# Shaping a minibinder for a nucleotidyltransferase domain

The starting design is a 64-residue minibinder that lays its first helix and the edge of its sheet against a mostly helical face of the target, a polymerase beta nucleotidyltransferase domain-containing protein from Eubacteriales. All structures and binding effects here are predicted by computation, not measured.

Target sequence: MEREKLGRYLAAKPNILFAFLFGSWARGDAREDSDVDIAVYLKDRDYDILEYLDWKRDLEEICGRTVDLAILNEATPLLKYQVYLDGVLLFSKDDILASNFLVRALFEYEDIRPYLELTYKRMIERIRQEVKGNGETGSTSETAGAT

Starting design: QRRFDMRALPLAALEVRRALRAAGEYDEGDDDYYVEDSGKETEEERTFYFYIQGRRFELTAPLV

The two are predicted to dock like this:
């Protein structure tokens, strides 16, 4: 993985203050066909979509594969928490700001975690019921009973 | 380039907030948090102050 090259490219952009590699490539469990997950934090969150597309294209050329480029300024709590969990810092122009971002990401996730865990348990239970229903019925009319 | 482990400070801050909550000393209506560079750095370590609801805490961590 060309981490230093990714960092140098992104650091050269005036509107990017810090960036992370995250996901499977950062964890070291990526497959050959895995997308590269990159997250950036912007100085000005009102960014130009054409500039975003240029960044994504250039990053893909550096990596030799598809890049999923996320903007941290508008990211969901789950995405920000994922960046905390497995993120590798590519570069930073302001270490204090990057640290504060990670603290807030962790605080936000902690506050919603009980709700997310309950929702996940409900989803798993629905999947278990659906598997039982599909194995039992084997007919199209029975799908209405799976909830 | 010598860099602070970015995850050490968030983890310390989370643990402090958890402890304050457990002791009944955390104001749930106030999410005030900020970090301040202490200016204390050696060849091996850097020290940060972080503030939770006006209380100051210190973290000294190795540079990588």

The binder's M6, P10, A13 and L14 rest along a hydrophobic strip that includes the target's Y84, L102, V103, L106 and F107. At one end, binder R3 forms a salt bridge with target D95. At the other, binder R17, R18 and R21 meet target E110 and D111, while the sheet contributes Y33, V35 and F48.

Each design is made from, and compared with, the best one so far, called the working design. Below, residues numbered up to 64 are the binder's unless stated otherwise, and higher numbers are the target's.

## 1. L11R/F48V

Does L11R/F48V do anything to binding? Yes, it is predicted to strengthen it. Helix position 11 only grazes Y84 and L106 with either side chain, and in the sheet V48 rests on I96 as phenylalanine did. Elsewhere, L9 settles onto S99 and V103, while R7 loses a hydrogen bond to the L85 backbone. The contacts at the edited positions do not explain the gain. Both edits are carried forward.

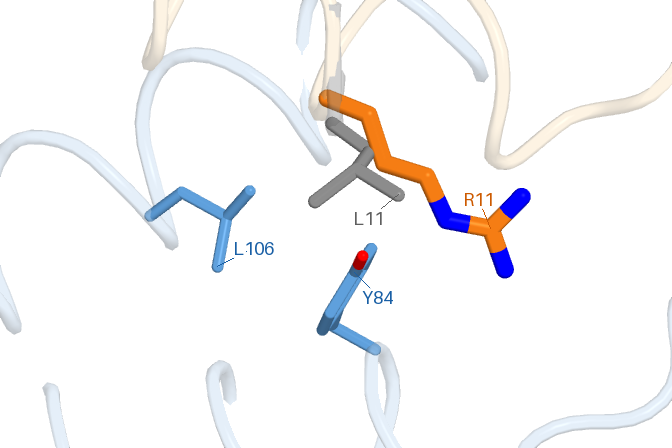
L11R beside target Y84 and L106, with the old side chain gray, the new one orange and the target's residues blue. These views use one predicted model apiece and draw its polar contacts as dashes; the discussion ignores those that don't recur across predictions.

## 2. L9I/P10N

Should L9I/P10N bind worse than the working design? Yes, far worse by prediction, and the binder can no longer be placed with confidence. L9 lay against S99 and V103, and P10 against Y84, L102 and V103. Asparagine's polar amide plausibly suits that oily patch poorly, though the branched isoleucine may also disturb the helix.

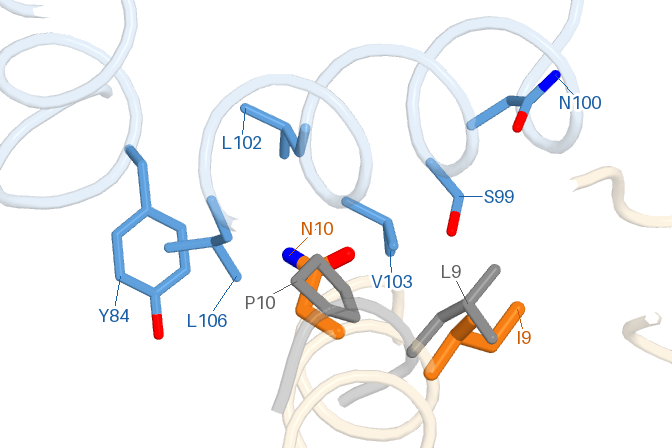
P10N and L9I near target Y84, S99, L102 and V103.

## 3. M6Y/V35I

Where does M6Y/V35I land relative to the working design? On par in the prediction. M6 contacts L89, A98 and S99. Tyrosine reaches L89, L102 and the target's F20, and hydrogen-bonds to the backbone of G87 and L89. I35 keeps valine's contacts with I96 and N100, but R7 stops leaning on Y84. New bonds need not bring a net gain, and the working design stays.

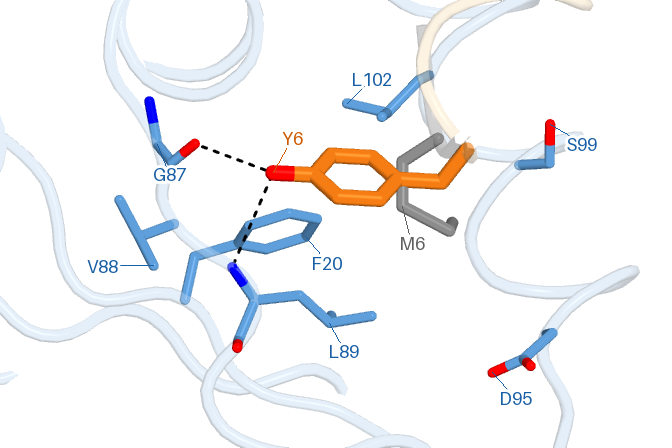
M6Y among target F20, G87, L89, S99 and L102.

## 4. R17W/Y33F

How does R17W/Y33F fare against the target? It is predicted to fare worse. Tryptophan covers F107, E110 and D111, but gives up arginine's salt bridge with D111 and hydrogen bond to the F107 backbone. L14 also loses F107. Since F33 preserves tyrosine's contacts, the missing polar links at 17 are the likelier cause.

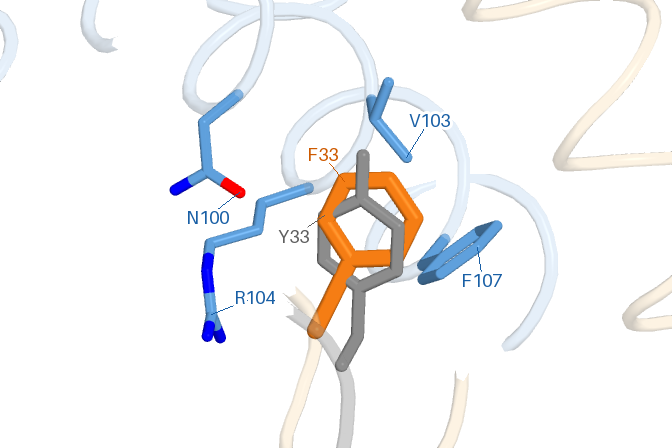
Y33F against target N100, V103, R104 and F107.

## 5. R11E/R17M

Does R11E/R17M change binding? Yes, it is predicted to weaken it greatly, leaving no reliable pose. Methionine cannot reproduce R17's salt bridge with D111, and glutamate reverses the charge at the edge near Y84. Removing two positive charges and adding a negative one probably works against this acidic face.

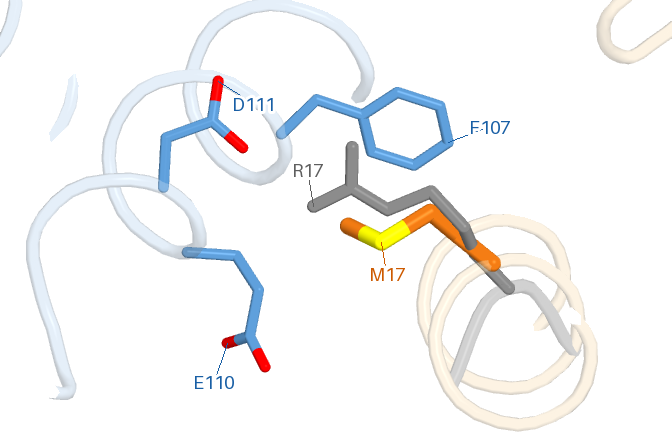
R17M near target F107, E110 and D111.

## 6. L14Q/V35I

Is L14Q/V35I expected to bind worse than the working design? Yes, worse. Glutamine keeps leucine's contacts with L106 and E110 and adds a hydrogen bond to E110, but leaves F107. I35 adds a contact with S99. V35I was also part of the neutral design 3, so suspicion falls on glutamine, which sheds hydrophobic surface without offering a charge to complement E110.

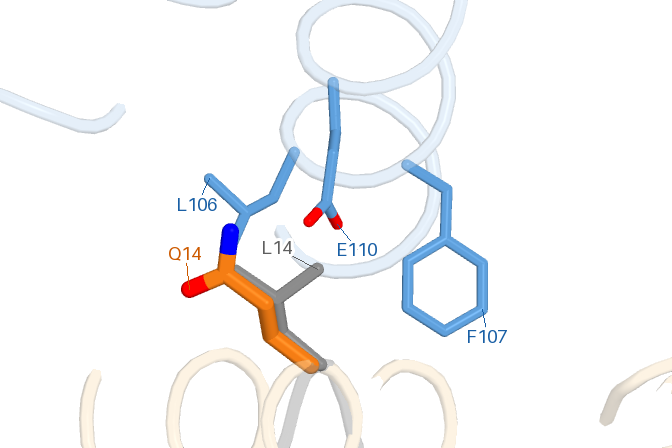
L14Q beside target L106, F107 and E110.

## 7. R11A/D37S

Where does R11A/D37S rank? Level with the working design in predicted binding, so it is not adopted. Alanine loses R11's glancing contact with Y84 and L106, and S37 only brushes I96, as aspartate did. Both positions lie at the rim, where shortening a side chain seems to cost little.

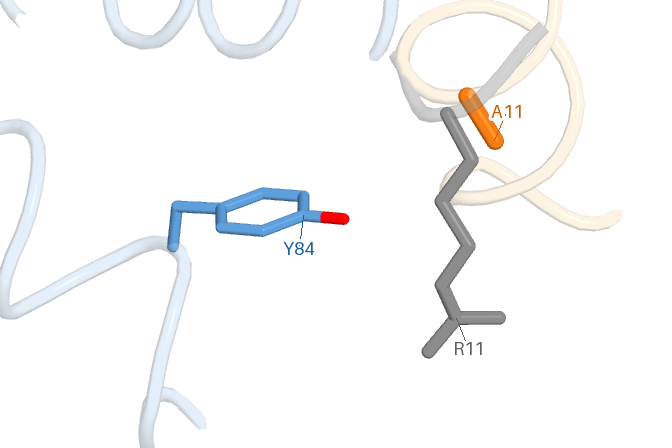
R11A next to target Y84.

## 8. F4Y/L14I

How does F4Y/L14I fare? About equally in the model, and the working design stands. In the opening loop, F4 skims D95 and S99, and tyrosine skims only S99. I14 covers L106, F107 and E110 just as leucine does, so these conservative swaps leave the interface much as it was.

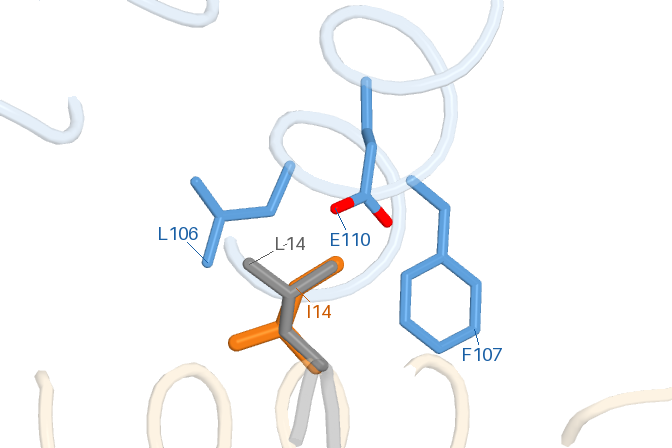
L14I against target L106, F107 and E110.

## 9. R7A/L9R

Does R7A/L9R affect binding? Yes, it is predicted to weaken it sharply, and the docking becomes uncertain. In the working design, R7 lies on Y84 and hydrogen-bonds to the backbone of Y84 and G87, which alanine's methyl group cannot do. L9R also puts a charge where leucine met S99 and V103. Either edit could be responsible.

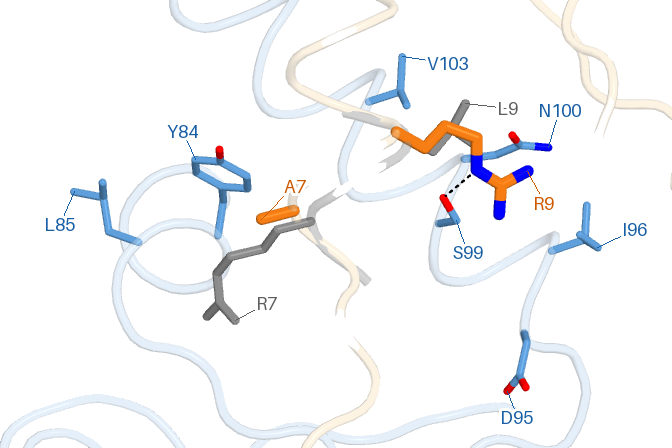
L9R and R7A near target Y84, L85, S99 and V103.

## 10. P10A/L14R

Should P10A/L14R bind worse than the working design? No, it is predicted to bind far better. A10 keeps proline's contacts with L102 and V103 but leaves Y84, and R14 keeps L106 and E110 but leaves F107. Elsewhere, F4 meets S99, D37 meets I96 and V35 gains a backbone hydrogen bond with N100, while L9 lifts away and Y33 loses N100.

Alanine restores the backbone NH that proline lacks, which may steady the helix. Arginine brings positive charge near E110, though without a salt bridge. The credit cannot be divided, and both edits enter the working design.

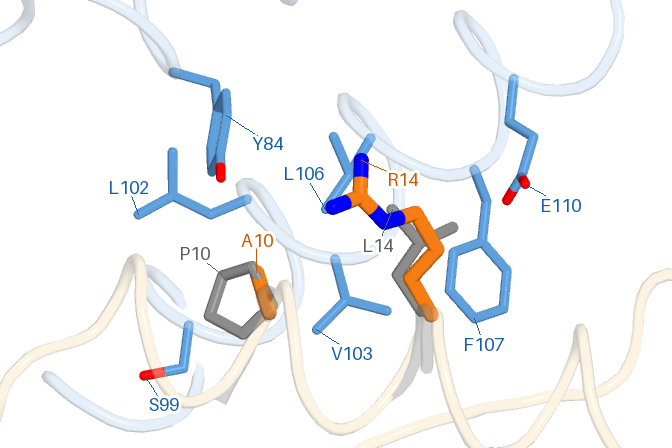
P10A and L14R facing target L102, V103, L106 and E110.

## 11. A13Q/Y34Q

Where does A13Q/Y34Q land? Far below the new working design in the prediction, with no dependable placement. A13 fits against V103 and F107, where a long polar glutamine probably lacks room. Y34 hardly reaches N100, though replacing it could affect the binder's own sheet.

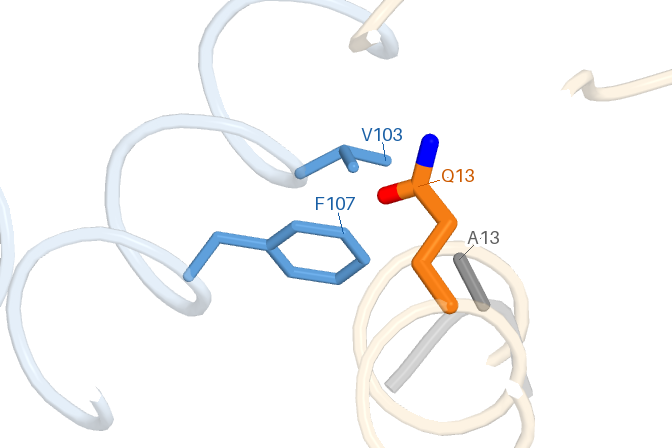
A13Q laid onto the earlier design's pose, beside target V103 and F107.

## 12. R7D/R11L

How does R7D/R11L fare? Far worse by prediction, and no convincing complex emerges. Aspartate is short and cannot donate R7's hydrogen bonds to the Y84 and G87 backbone. Position 11 returns to its original leucine at the rim. Together with design 9, this suggests that position 7 needs a long hydrogen-bond donor.

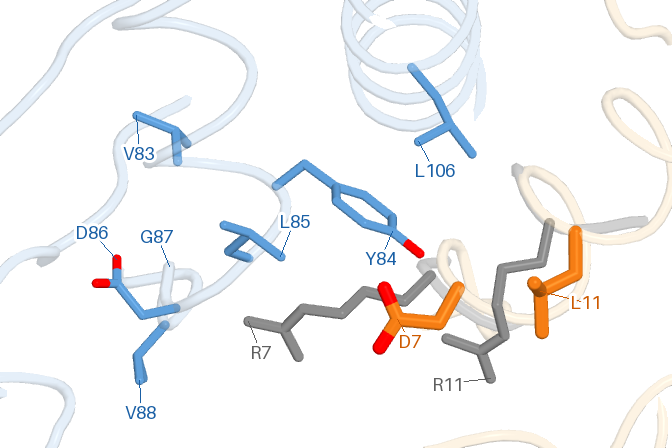
R7D and R11L laid onto the earlier design's pose, near target Y84, G87 and L106.

## 13. M6P/R14L

Does M6P/R14L alter binding? Yes, it is predicted to weaken it considerably. Here methionine spans L89, D95, A98 and L102, whereas proline touches only S99 and L102. L14 regains F107, but F4 leaves S99, Y33 trades packing on R104 for N100, and V35 loses its bond with N100. Proline's short reach and the lost charge at 14 may both contribute.

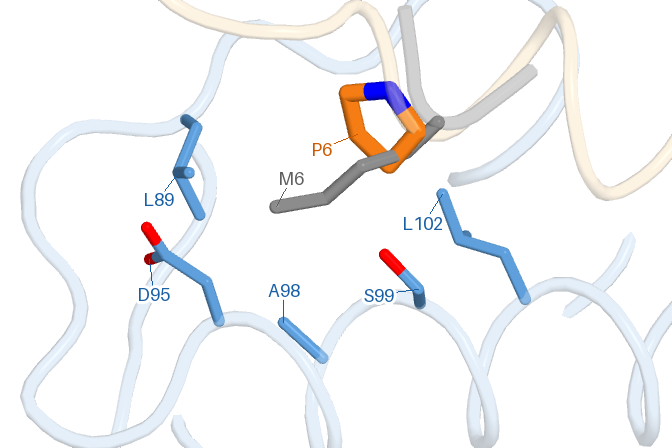
M6P near target L89, D95, A98, S99 and L102.

## 14. R3P/R7K

Is R3P/R7K expected to bind worse than the working design? Yes, much worse. R3 lies along L89 and forms a salt bridge with D95, while proline holds no lasting contact. K7 preserves arginine's interactions with Y84 and G87, which points to position 3 as the cause. D31 gains a salt bridge with R104, but F4 loses S99 and F50 loses F107.

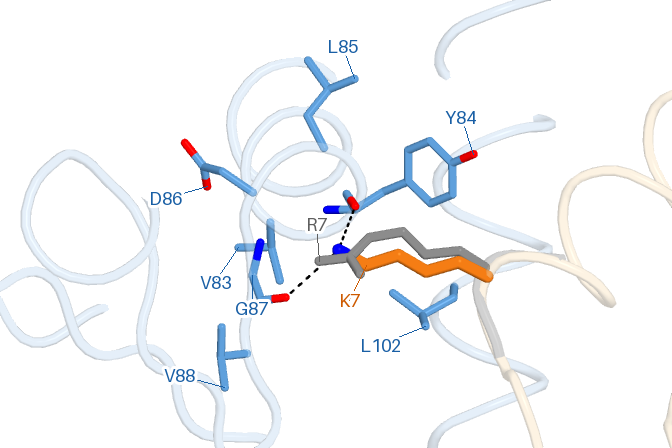
R7K beside target Y84, L85, D86 and G87.

## 15. F4S/R11V

Where does F4S/R11V rank? Below the working design in predicted binding. F4 now rests on D95 and S99, and serine falls out of contact. V11 stays as peripheral as arginine, while V35 shifts from I96 to S99 and N100. Losing the aromatic ring at 4 is the more plausible cost.

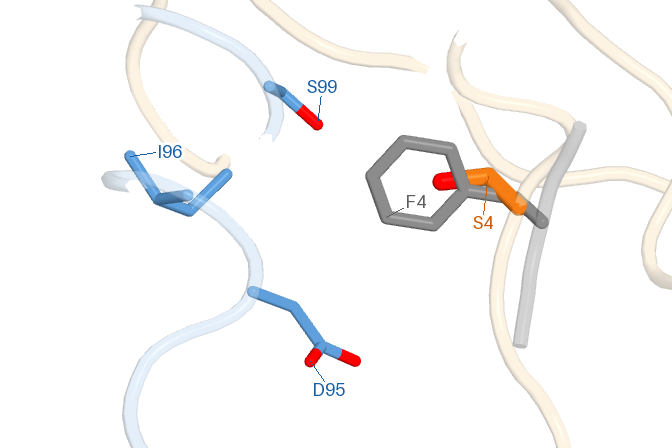
F4S near target D95, I96 and S99.

## 16. R3A/R21K

How does R3A/R21K fare? It is predicted to fare far worse. Alanine loses both L89 and the D95 salt bridge, while K21 retains the bridge to D111. Nearby, R17 loses its F107 hydrogen bond and E110 salt bridge, and R18 stops packing against E110. Design 14 also implicates R3, but lysine may unsettle the helix's far end too.

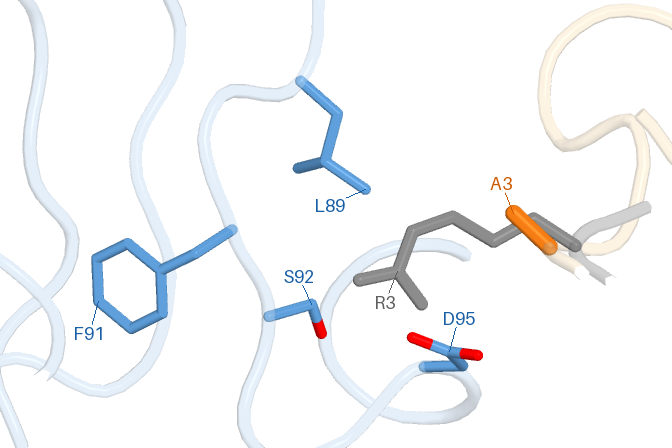
R3A near target L89, F91, S92 and D95.

## 17. A13S/R21F

Does A13S/R21F make a difference to binding? Yes, it is predicted to weaken it markedly. Serine keeps F107 but loses alanine's contact with V103, and A10 comes away from L102 and V103. F21 forfeits the D111 salt bridge and finds no stable partner. A hydroxyl in the hydrophobic center and a missing charge at the acidic end could each hurt.

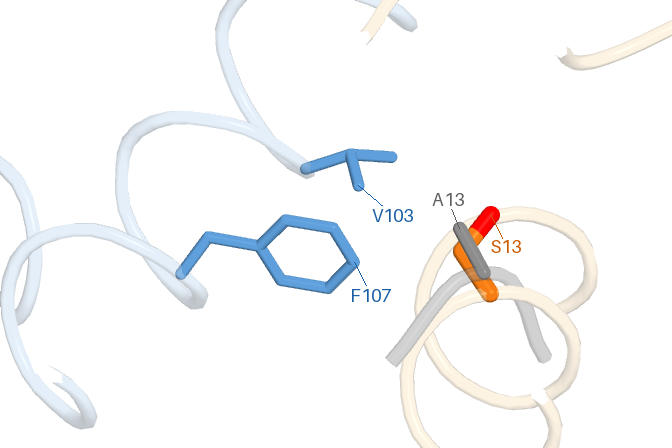
A13S beside target V103 and F107.

## 18. F4Y/R7K

Should F4Y/R7K bind worse than the working design? No, the prediction is better. Where phenylalanine only packed, Y4 hydrogen-bonds to S99 and the D95 backbone. K7 keeps arginine's interactions with Y84 and G87, R11 settles onto Y84, and M6 loses L102.

The new hydrogen bonds are a plausible source of the gain. Yet F4Y was part of the neutral design 8, so any benefit may depend on the loop's position or on K7. Both edits are carried forward.

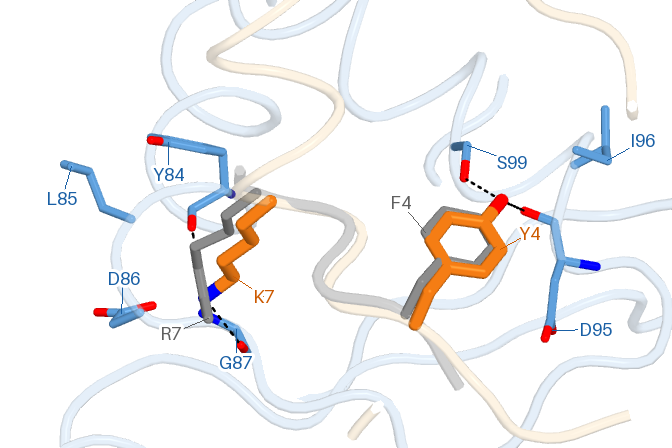
R7K and F4Y with target Y84, G87, D95 and S99.

## 19. A10N/Y34F

Where does A10N/Y34F land? Far below the working design in the prediction, without a trustworthy pose. A10 nestles among L102, V103 and L106, whose side chains offer an amide no hydrogen-bond partners. Y34F is a mild change at a position that scarcely meets N100. As in design 2, asparagine at 10 is the likelier problem.

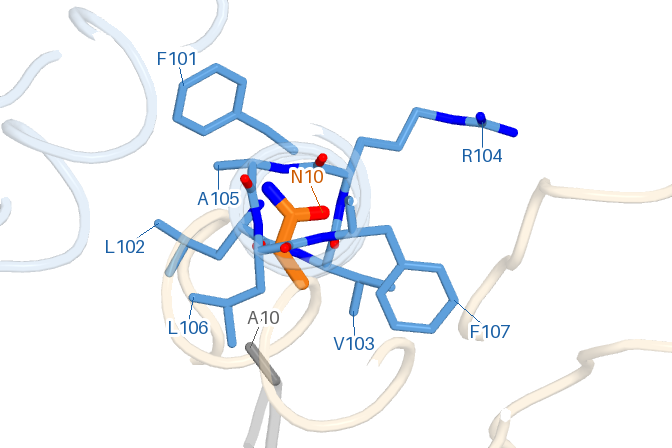
A10N laid onto the earlier design's pose, near target L102, V103 and L106.

## What this target wants

The best design overall is design 18, which carries F4Y/R7K/P10A/L11R/L14R/F48V. It has a confidently modelled interface and is predicted to bind far better than the start.

Final design: QRRYDMKALARAAREVRRALRAAGEYDEGDDDYYVEDSGKETEEERTVYFYIQGRRFELTAPLV

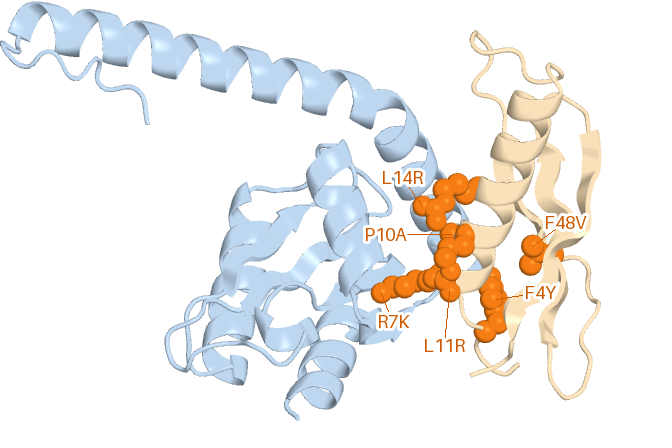
The whole final complex, with the target pale blue, the binder pale orange and the side chains that differ from the start as orange spheres.

The edits came in pairs, so preferences at single positions remain inferences. At the center, the predictions favor small nonpolar residues, with alanine at binder positions 10 and 13 against target L102, V103, L106 and F107.

At one end, they favor R3 pairing with D95, an aromatic residue at 4 (tyrosine can hydrogen-bond there), a large side chain at 6 over L89, and lysine or arginine at 7 to reach the Y84 and G87 backbone. At the other, they favor arginines at 14, 17 and 21, alongside the unedited R18, facing acidic E110 and D111. In the sheet, Y33 and V35 cover the stretch from S99 to F107, and rim positions 11 and 37 look more forgiving.

The predictions argue against polar side chains at 10 or 13, short ones at 3, 4, 6 or 7, and removing the positive charges that meet D95 and D111.